Side chains at the interface of a nanobody and a DUF433 protein

An arginine set among the leucines and alanines of one helix was the most distinctive residue of this site on the target, a DUF433 domain-containing protein. Around it lay a largely nonpolar helical surface, along with a pair of asparagines and a short glycine-lysine-proline loop. The binder was a nanobody, a single antibody domain whose framework carries three variable loops, CDR1, CDR2 and CDR3.

Target sequence: MLNLERITFDRQIMAGQACIRGMRIPVSLVVNLVANGKPIEEILEEYPDLEAEDIRQSLLYAAWLTQDKIYSIKTA

Starting nanobody: QVQLVESGGGVVQPGRSLRLSCAASGFTHLVLGIGWYRQAPGKQRELVASINVLIGGINYADSVKGRFTISRDNSKNTMYLQMNSLKPEDTAVYYCATLTIDLETLRRYDHWGQGTQVTVSS

Predicted complex (target, then binder):
């Protein structure tokens, strides 16, 4: 089972989109930056409230939503 | 280890169609992207089509827009390139490729197939 405690849903934050730790940073933004090749270090510099674990959980969340069968996800 | 195996290449007349397949196995990291590249004799390898796996975005080279379609089978580790209205300038070795990310280190890795020849000649 995925434990994604950093992924939050609040109707008063960005219309209830999946966001990171109740901040106005949507999971989709983080996933898009990673998928388009932006270095992780640059993401963390531009969004200093983010942590590496936020990025990790955002990617796991996105992978779970797609139910992509060409990889395996390890859960703790 | 990651294995990417292309199939479906061949020799065809202009205006005909081919469908390339890429069977993938052995992934231990999260797949970020999948795509097709091609290399014609004397030219640099170029992107033909790609899918951003996590967000579903698809990108095509201008030279193939409207003629080629990339797709994947969600129940299998297989992606496809449907090539319609083939032209002699589409002649090349076609490679499937994937981009992955290690979720523990956040490091990216490229993986490439061996390639399949597509020849379009009258």
């Amino acid at each position: 089972m995925l434990n994604l405690e950093r992924i939050t849903f609040d109707r008063q934050i960005m219309a209830g989109q999946a966001c990171i730790r109740g901040m106005r940073i949507p999971v989709s933004l983080v996933v898009n930056l990673v998928a388009n090749g932006k270095p992780i270090e640059e993401i963390l510099e531009e969004y200093p409230d983010l942590e590496a674990e936020d990025i990790r959980q955002s990617l796991l969340y996105a992978a779970w939503l797609t139910q992509d069968k060409i990889y395996s996800i390890k859960t703790a | 280890q990651v294995q990417l195996v292309e199939s479906g290449g061949g020799v065809v007349q202009p205006g005909r169609s081919l469908r390339l397949s890429c069977a993938a196995s052995g992934f231990t990291h999260l797949v970020l992207g999948i795509g097709w590249y091609r290399q014609a004799p004397g030219k640099q390898r170029e992107l033909v089509a790609s899918i951003n796996v996590l967000i579903g975005g698809i990108n095509y080279a201008d030279s193939v827009k409207g003629r080629f379609t990339i797709s994947r089978d969600n129940s299998k580790n297989t992606m496809y390139l449907q090539m319609n209205s083939l032209k002699p300038e589409d002649t090349a070795v076609y490679y499937c490729a994937t981009l992955t990310i290690d979720l523990e280190t956040l490091r990216r890795y490229d993986h490439w197939g061996q390639g399949t020849q597509v020849t379009v000649s009258s």

Every structure and outcome described here was predicted by computation, and none was checked by experiment. Residues are numbered sequentially along each chain, not by an antibody scheme. Each variant was made from, and compared with, the working design, meaning the best design up to that point.

In the starting model, the binder's CDR1 lay mainly against target I70 and Y71, while L54 of CDR2 rested on target V31, A62 and A63. CDR3 covered target I40, L59 and L60 and hydrogen-bonded through its backbone to the arginine, target R56.

With R108K, in CDR3, the modelled interface deteriorated. The binder's arginine had hydrogen-bonded to the backbone of target V34 and K38 and lain against V34 and G37, whereas the lysine variant could not be placed reliably on the target. Lysine kept the positive charge, so charge alone was evidently not enough. A flat group able to lie along the loop while donating hydrogen bonds may have mattered more.

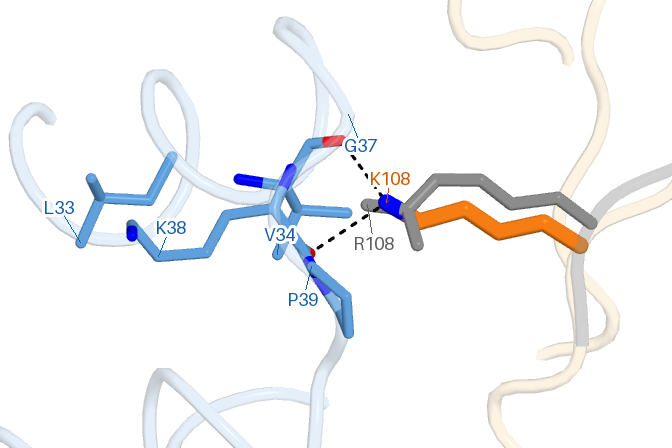
R108K beside target V34, G37 and K38, with the old side chain in gray, the new one in orange and the target's residues in blue. Here and below, any dashes link polar atoms that lie close in one sampled model; only those that persist from model to model count as bonds in the text.

The CDR1 edit V31Y left the modelled interface about as it was. The valine had rested on target I70 and Y71, while the tyrosine found no lasting partner. Elsewhere, binder N52 gained a hydrogen bond to the backbone of target A35, and binder L54 traded target A62 and A63 for A35. These gains and losses may have cancelled out, and the working design kept its valine.

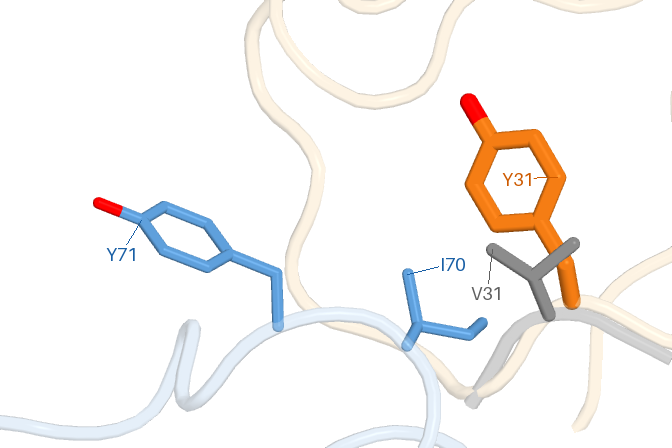
V31Y in the binder, with target I70 and Y71.

L106V, in CDR3, made the modelled interface deteriorate sharply. The leucine had leaned on target I40, and with valine no dependable binding arrangement emerged. Valine is also hydrophobic, but it is a carbon shorter and branches next to the backbone, so it probably could not reach the surface that leucine had covered.

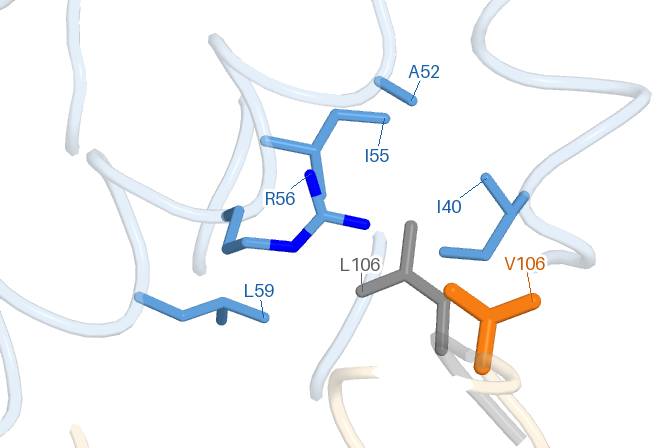
L106V superimposed on the working design's pose, with target I40, A52, I55, R56 and L59.

The modelled interface also deteriorated with L106M, though less severely. Again the leucine's contact with target I40 gave way to an uncertain placement of the binder. Methionine offers nonpolar reach, which may explain why it fared better than valine, but its flexible, unbranched chain seemed a poor substitute for leucine's forked tip.

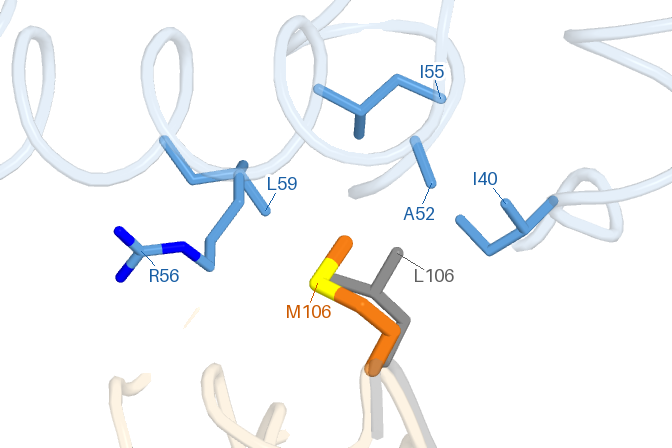
L106M among target I40, A52, I55, R56 and L59.

In CDR1, L30Y brought a large deterioration of the modelled interface. The leucine had touched target L59 and A63 on the helix as well as target Y71 beyond it, and the tyrosine variant had no trustworthy pose. A plausible reading is that a rigid ring with a polar hydroxyl was too much for a nonpolar space that suited leucine.

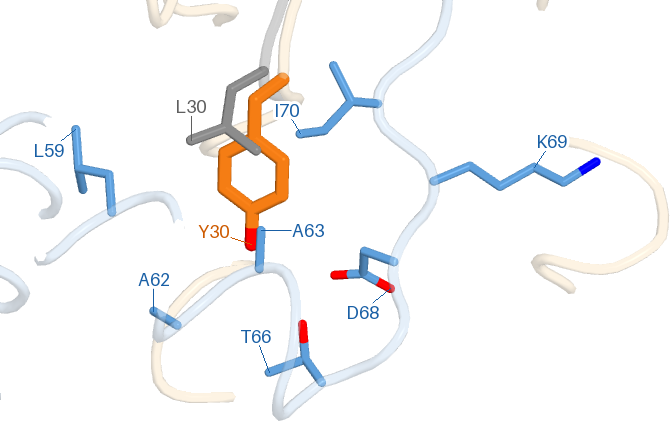
L30Y with target L59, A62, A63, T66 and I70.

When I101H was made in CDR3, the modelled interface deteriorated greatly. Isoleucine had sat against target L59, one aliphatic side chain on another. With histidine the position of the binder became doubtful, perhaps because a flat, polar imidazole matched neither the shape nor the chemistry of that surface. Burying its nitrogens without hydrogen-bond partners is generally costly.

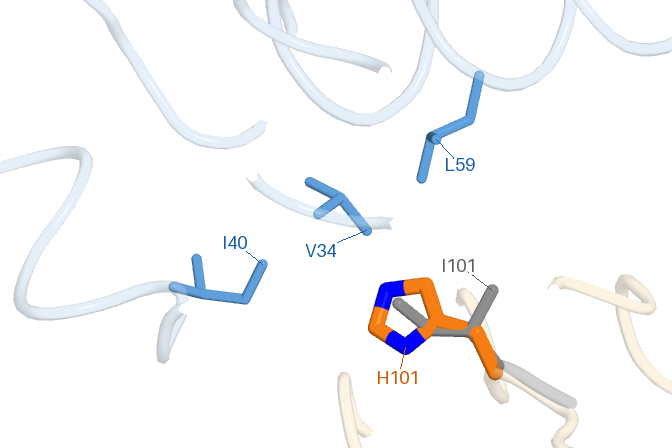
I101H overlaid on the working design's pose, with target V34, I40 and L59.

F27Y, in CDR1, made no appreciable difference to the modelled interface. Phenylalanine had lain on target Y71, whereas tyrosine only grazed target K74. Since the original contact could be given up at no evident cost, it was probably peripheral. The edit was not carried forward.

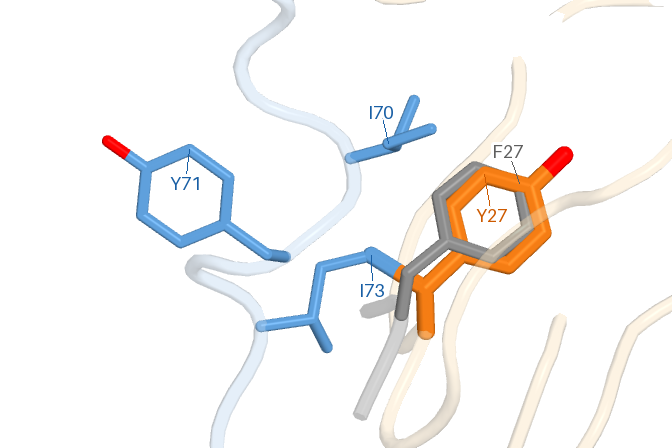
F27Y near target I70, Y71 and I73.

The modelled interface held steady with L32Y, also in CDR1. The leucine had contacted target V34, and the tyrosine settled on the adjacent target A35 instead. One nonpolar contact apparently stood in for another. The same substitution had been costly at binder position 30, a reminder that the effect of an edit depends on its surroundings. Leucine stayed in the working design.

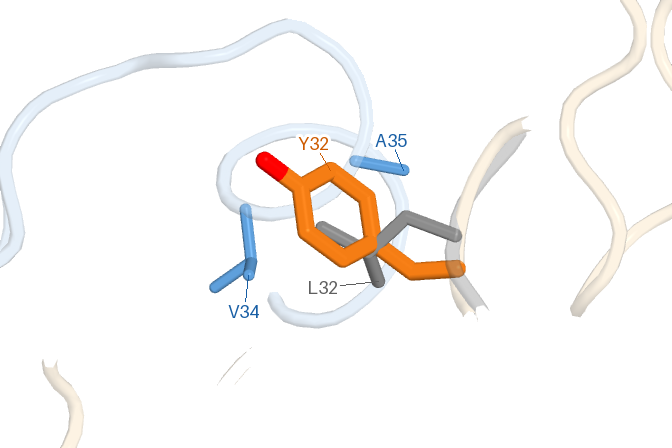
L32Y in the binder, beside target V34 and A35.

L106Q caused the modelled interface to deteriorate steeply. In place of a leucine resting on target I40 there was a glutamine, and no reliable complex. Glutamine has about the reach of methionine but ends in a polar amide, and it fared worse. Taken together, the edits at this CDR3 position suggested a need for length, nonpolar character and a branched tip, which only leucine combined.

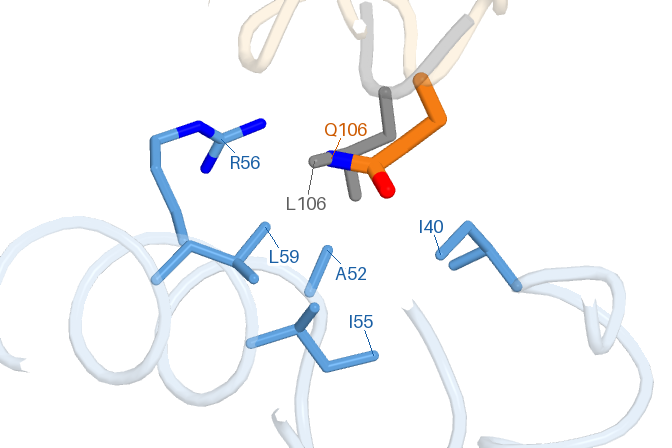
L106Q laid over the working design's pose, with target I40, A52, I55, R56 and L59.

After V53I, in CDR2, the modelled interface was essentially unchanged. Valine had only brushed target T66 and D68, and isoleucine likewise only brushed T66. Nearby, binder I55 picked up a contact with target N32, without evident benefit. An extra carbon seemed to matter little at so loosely engaged a position, and the starting sequence remained the working design.

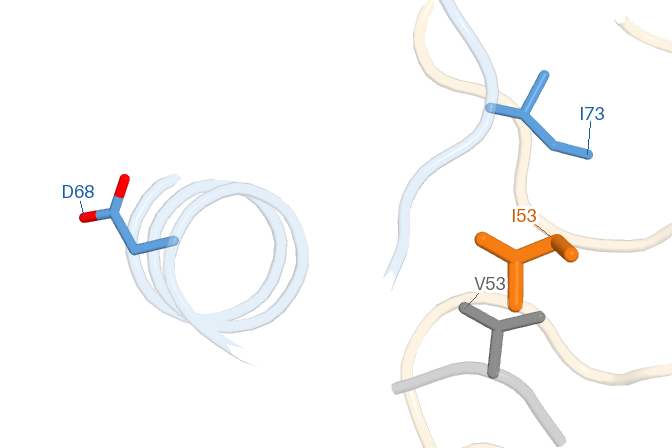
V53I with target D68 and I73.

With G33R, in CDR1, the modelled interface improved. Glycine, having no side chain, had made no lasting contact, whereas arginine lay across target A35 and hydrogen-bonded to target N36. Binder I34 also came against target Y71, and binder I55 against target N32. Arginine's nonpolar stem and polar tip plausibly suited a helix end where an alanine adjoined an asparagine. G33R became part of the working design.

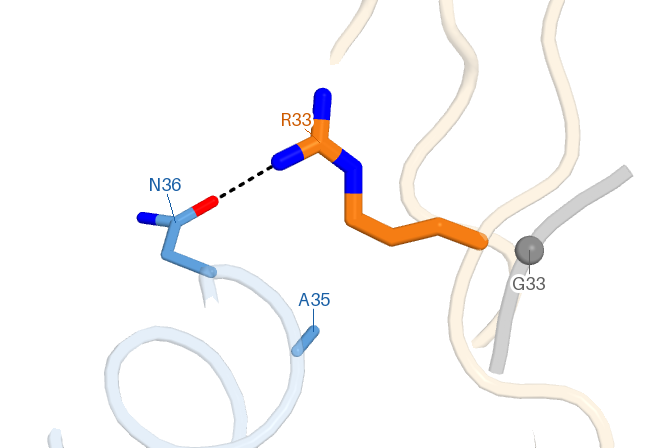
G33R in the binder, beside target A35 and N36.

I55L, in the binder's CDR2, improved the modelled interface further. The isoleucine had contacted target V31 and N32, and leucine kept those contacts while extending to target S28. Binder R108 also gained a contact with target I40. Leucine and isoleucine are isomers, so the benefit probably came from shape, with a branch farther from the backbone covering more of the helix. The working design now carried G33R+I55L.

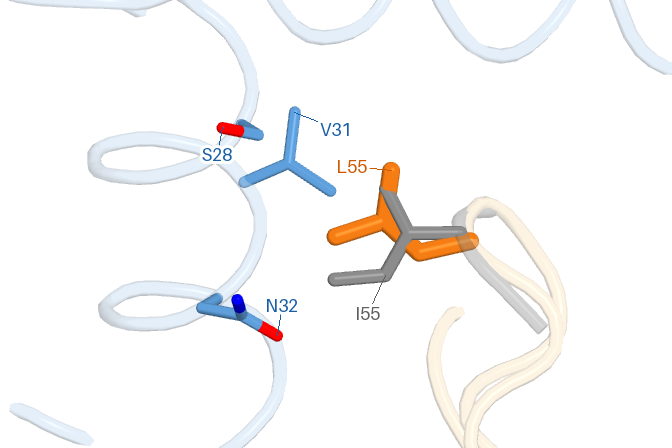
I55L in the binder, with target S28, V31 and N32.

A large deterioration of the modelled interface followed N52S, in CDR2. In the working design this asparagine had hydrogen-bonded to target N32. Serine lost that bond and scarcely reached target A35, and binder L99 lost its own contact with A35. Although serine can form hydrogen bonds, it was probably too short to span this gap.

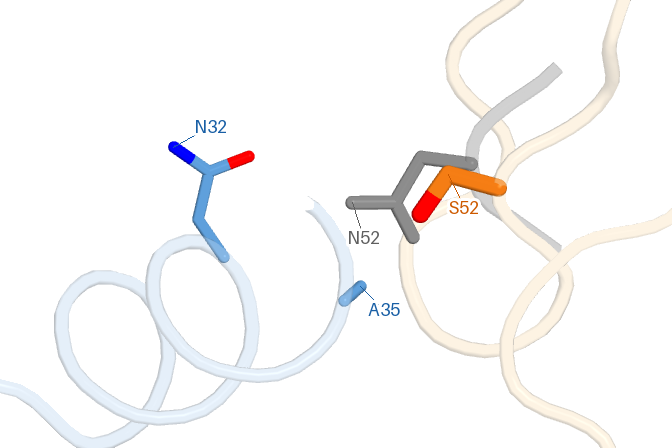
N52S in the binder, near target N32 and A35.

H29M, in CDR1, left the modelled interface neither better nor worse. Histidine had skimmed target Y71 and S72, and methionine skimmed only Y71, as might be expected at the rim of a site. Binder L103 lost its contact with target L60 at no apparent cost. The histidine was retained.

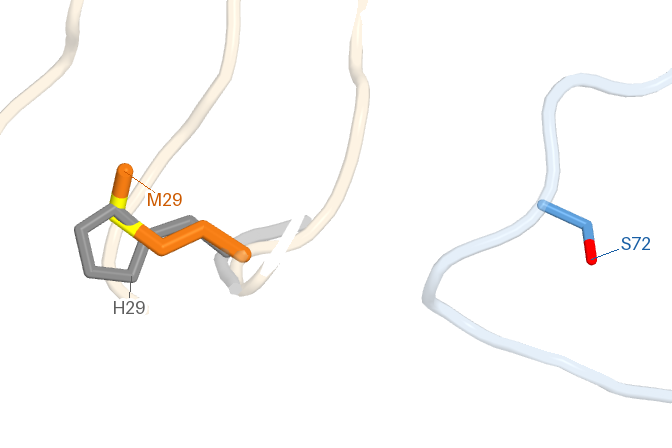
H29M beside target S72.

The modelled interface deteriorated severely with L54W, in CDR2. Leucine had bridged two target helices, touching V31 on one and A62 and A63 on the other, and the tryptophan variant could not be positioned with any confidence. Alanines let a partner approach a helix closely, but the space here was probably too small for an indole ring.

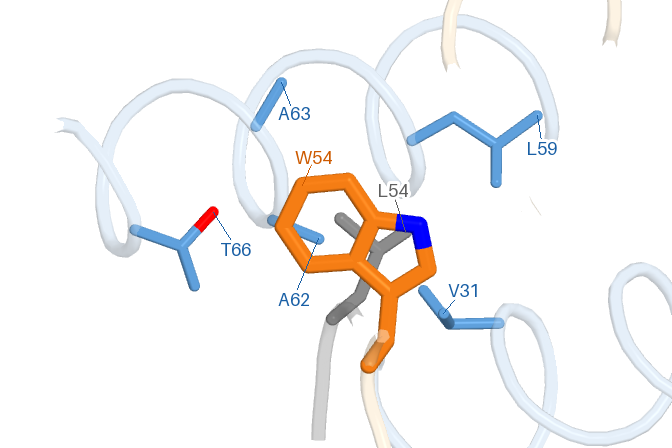
L54W among target V31, L59, A62, A63 and T66.

With N52F the modelled interface deteriorated, though less than it had with serine. Phenylalanine gave up the hydrogen bond to target N32 and lay on target A35 and N36 instead. Binder L99 parted from target A35, and binder R108 from target I40. Both replacements of the asparagine removed the same hydrogen bond, which suggested that it was useful and that the ring's new contacts repaid only part of the loss.

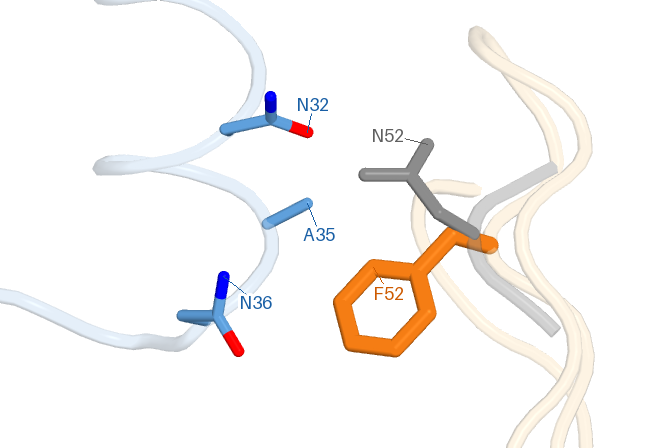
N52F in the binder, with target N32, A35 and N36.

I101F, in CDR3, led to a sharp deterioration of the modelled interface. The ring kept the contact with target L59 and added target V34 and I40, but its neighbours paid a price. Binder L106 lost its contact with target I55, and binder R108 exchanged its hydrogen bonds to the backbone of target V34 and K38 for bonding to that of G37. The larger side chain seemed to gain its own contacts by crowding the rest of the loop.

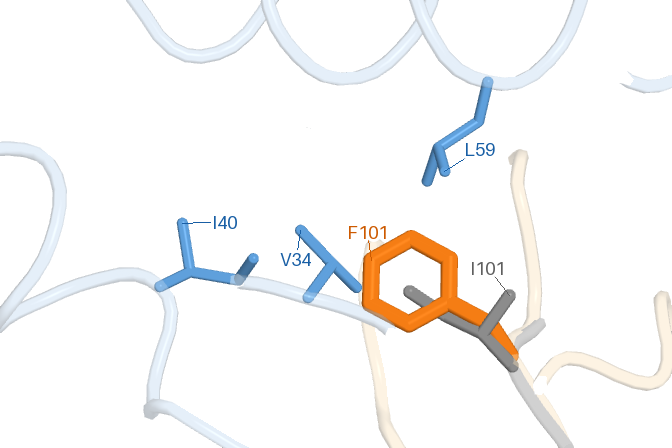
I101F with target V34, I40 and L59.

Under I101L, too, the modelled interface deteriorated greatly. Leucine touched target L59 just as isoleucine had, so the direct contact did not explain the result. Elsewhere, binder R108 gained a hydrogen bond to the backbone of target G37, while binder L30, L99 and L103 lost contact with target A63, A35 and L60, respectively. With histidine, phenylalanine and leucine all faring badly, isoleucine's compact shape, branched next to the backbone, may have been what kept the surrounding residues seated.

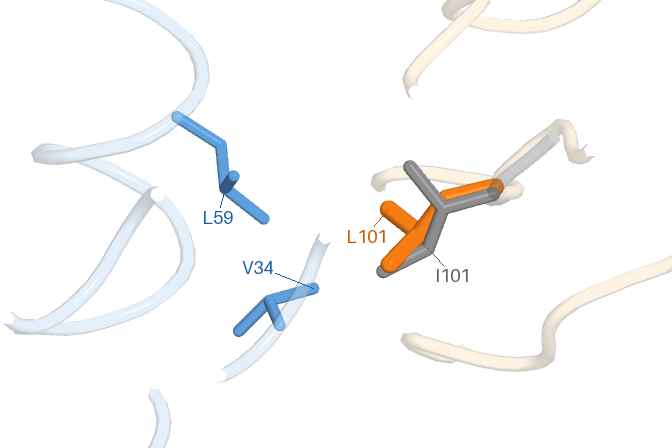
I101L beside target V34 and L59.

R108Y, in CDR3, improved the modelled interface. Tyrosine preserved the arginine's hydrogen bonds to the backbone of target V34 and K38 and its contacts with target G37 and I40, and it also pressed against V34 and K38. Binder L99 lost its contact with target A35. Set beside the lysine result, this suggested that positive charge was dispensable, and that the loop suited a flat side chain with a hydrogen-bonding tip. The edit was kept.

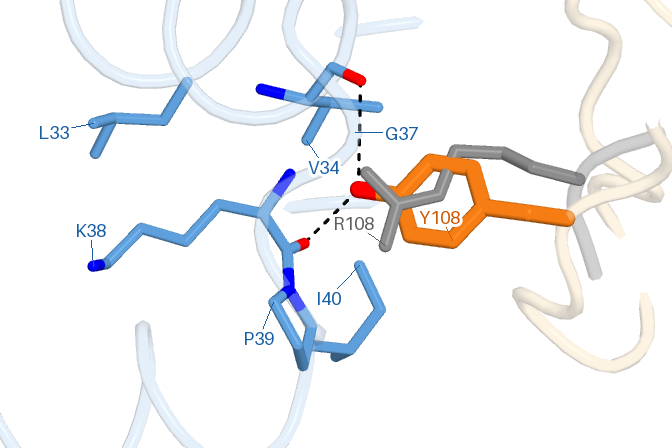
R108Y with target V34, G37, K38 and I40.

The best design overall was therefore G33R+I55L+R108Y. Its modelled interface was greatly improved over that of the start, although the predicted complex carried only moderate confidence.

Final nanobody: QVQLVESGGGVVQPGRSLRLSCAASGFTHLVLRIGWYRQAPGKQRELVASINVLLGGINYADSVKGRFTISRDNSKNTMYLQMNSLKPEDTAVYYCATLTIDLETLRYYDHWGQGTQVTVSS

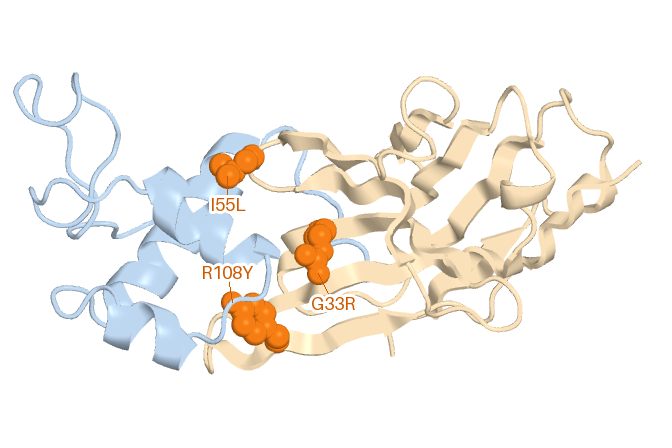
The whole final complex, with the target in pale blue, the binder in pale orange and the side chains changed by G33R+I55L+R108Y as orange spheres.

For this target, the predictions favored closely fitted aliphatic side chains against the helices. In the final model, binder L30 met target A63 and I73, binder L54 met target V31, A62 and A63, binder I101 met target L59, and binder L106 sat among target I40, A52, I55 and R56. None of these positions tolerated the replacements tried. Leucine was also preferred to isoleucine at binder position 55, against target V31 and N32. The backbone of binder L103 and E104 held target R56, though neither residue was varied.

Around that core, the predictions favored side chains long enough to make hydrogen bonds: tyrosine at binder position 108 for the backbone of target V34 and K38, and arginine at binder position 33, whose partner in the final model was the backbone of target A35. Asparagine was preferred at binder position 52, although its bond to target N32 was not among the final model's main contacts. Binder positions 27, 29, 31, 32 and 53 were indifferent to the one edit tried at each. The changes the models disfavored were rings at binder positions 30, 54 and 101, a shorter, unbranched or polar side chain at 106, serine or phenylalanine at 52, and even such seemingly conservative swaps as leucine at 101 and lysine at 108.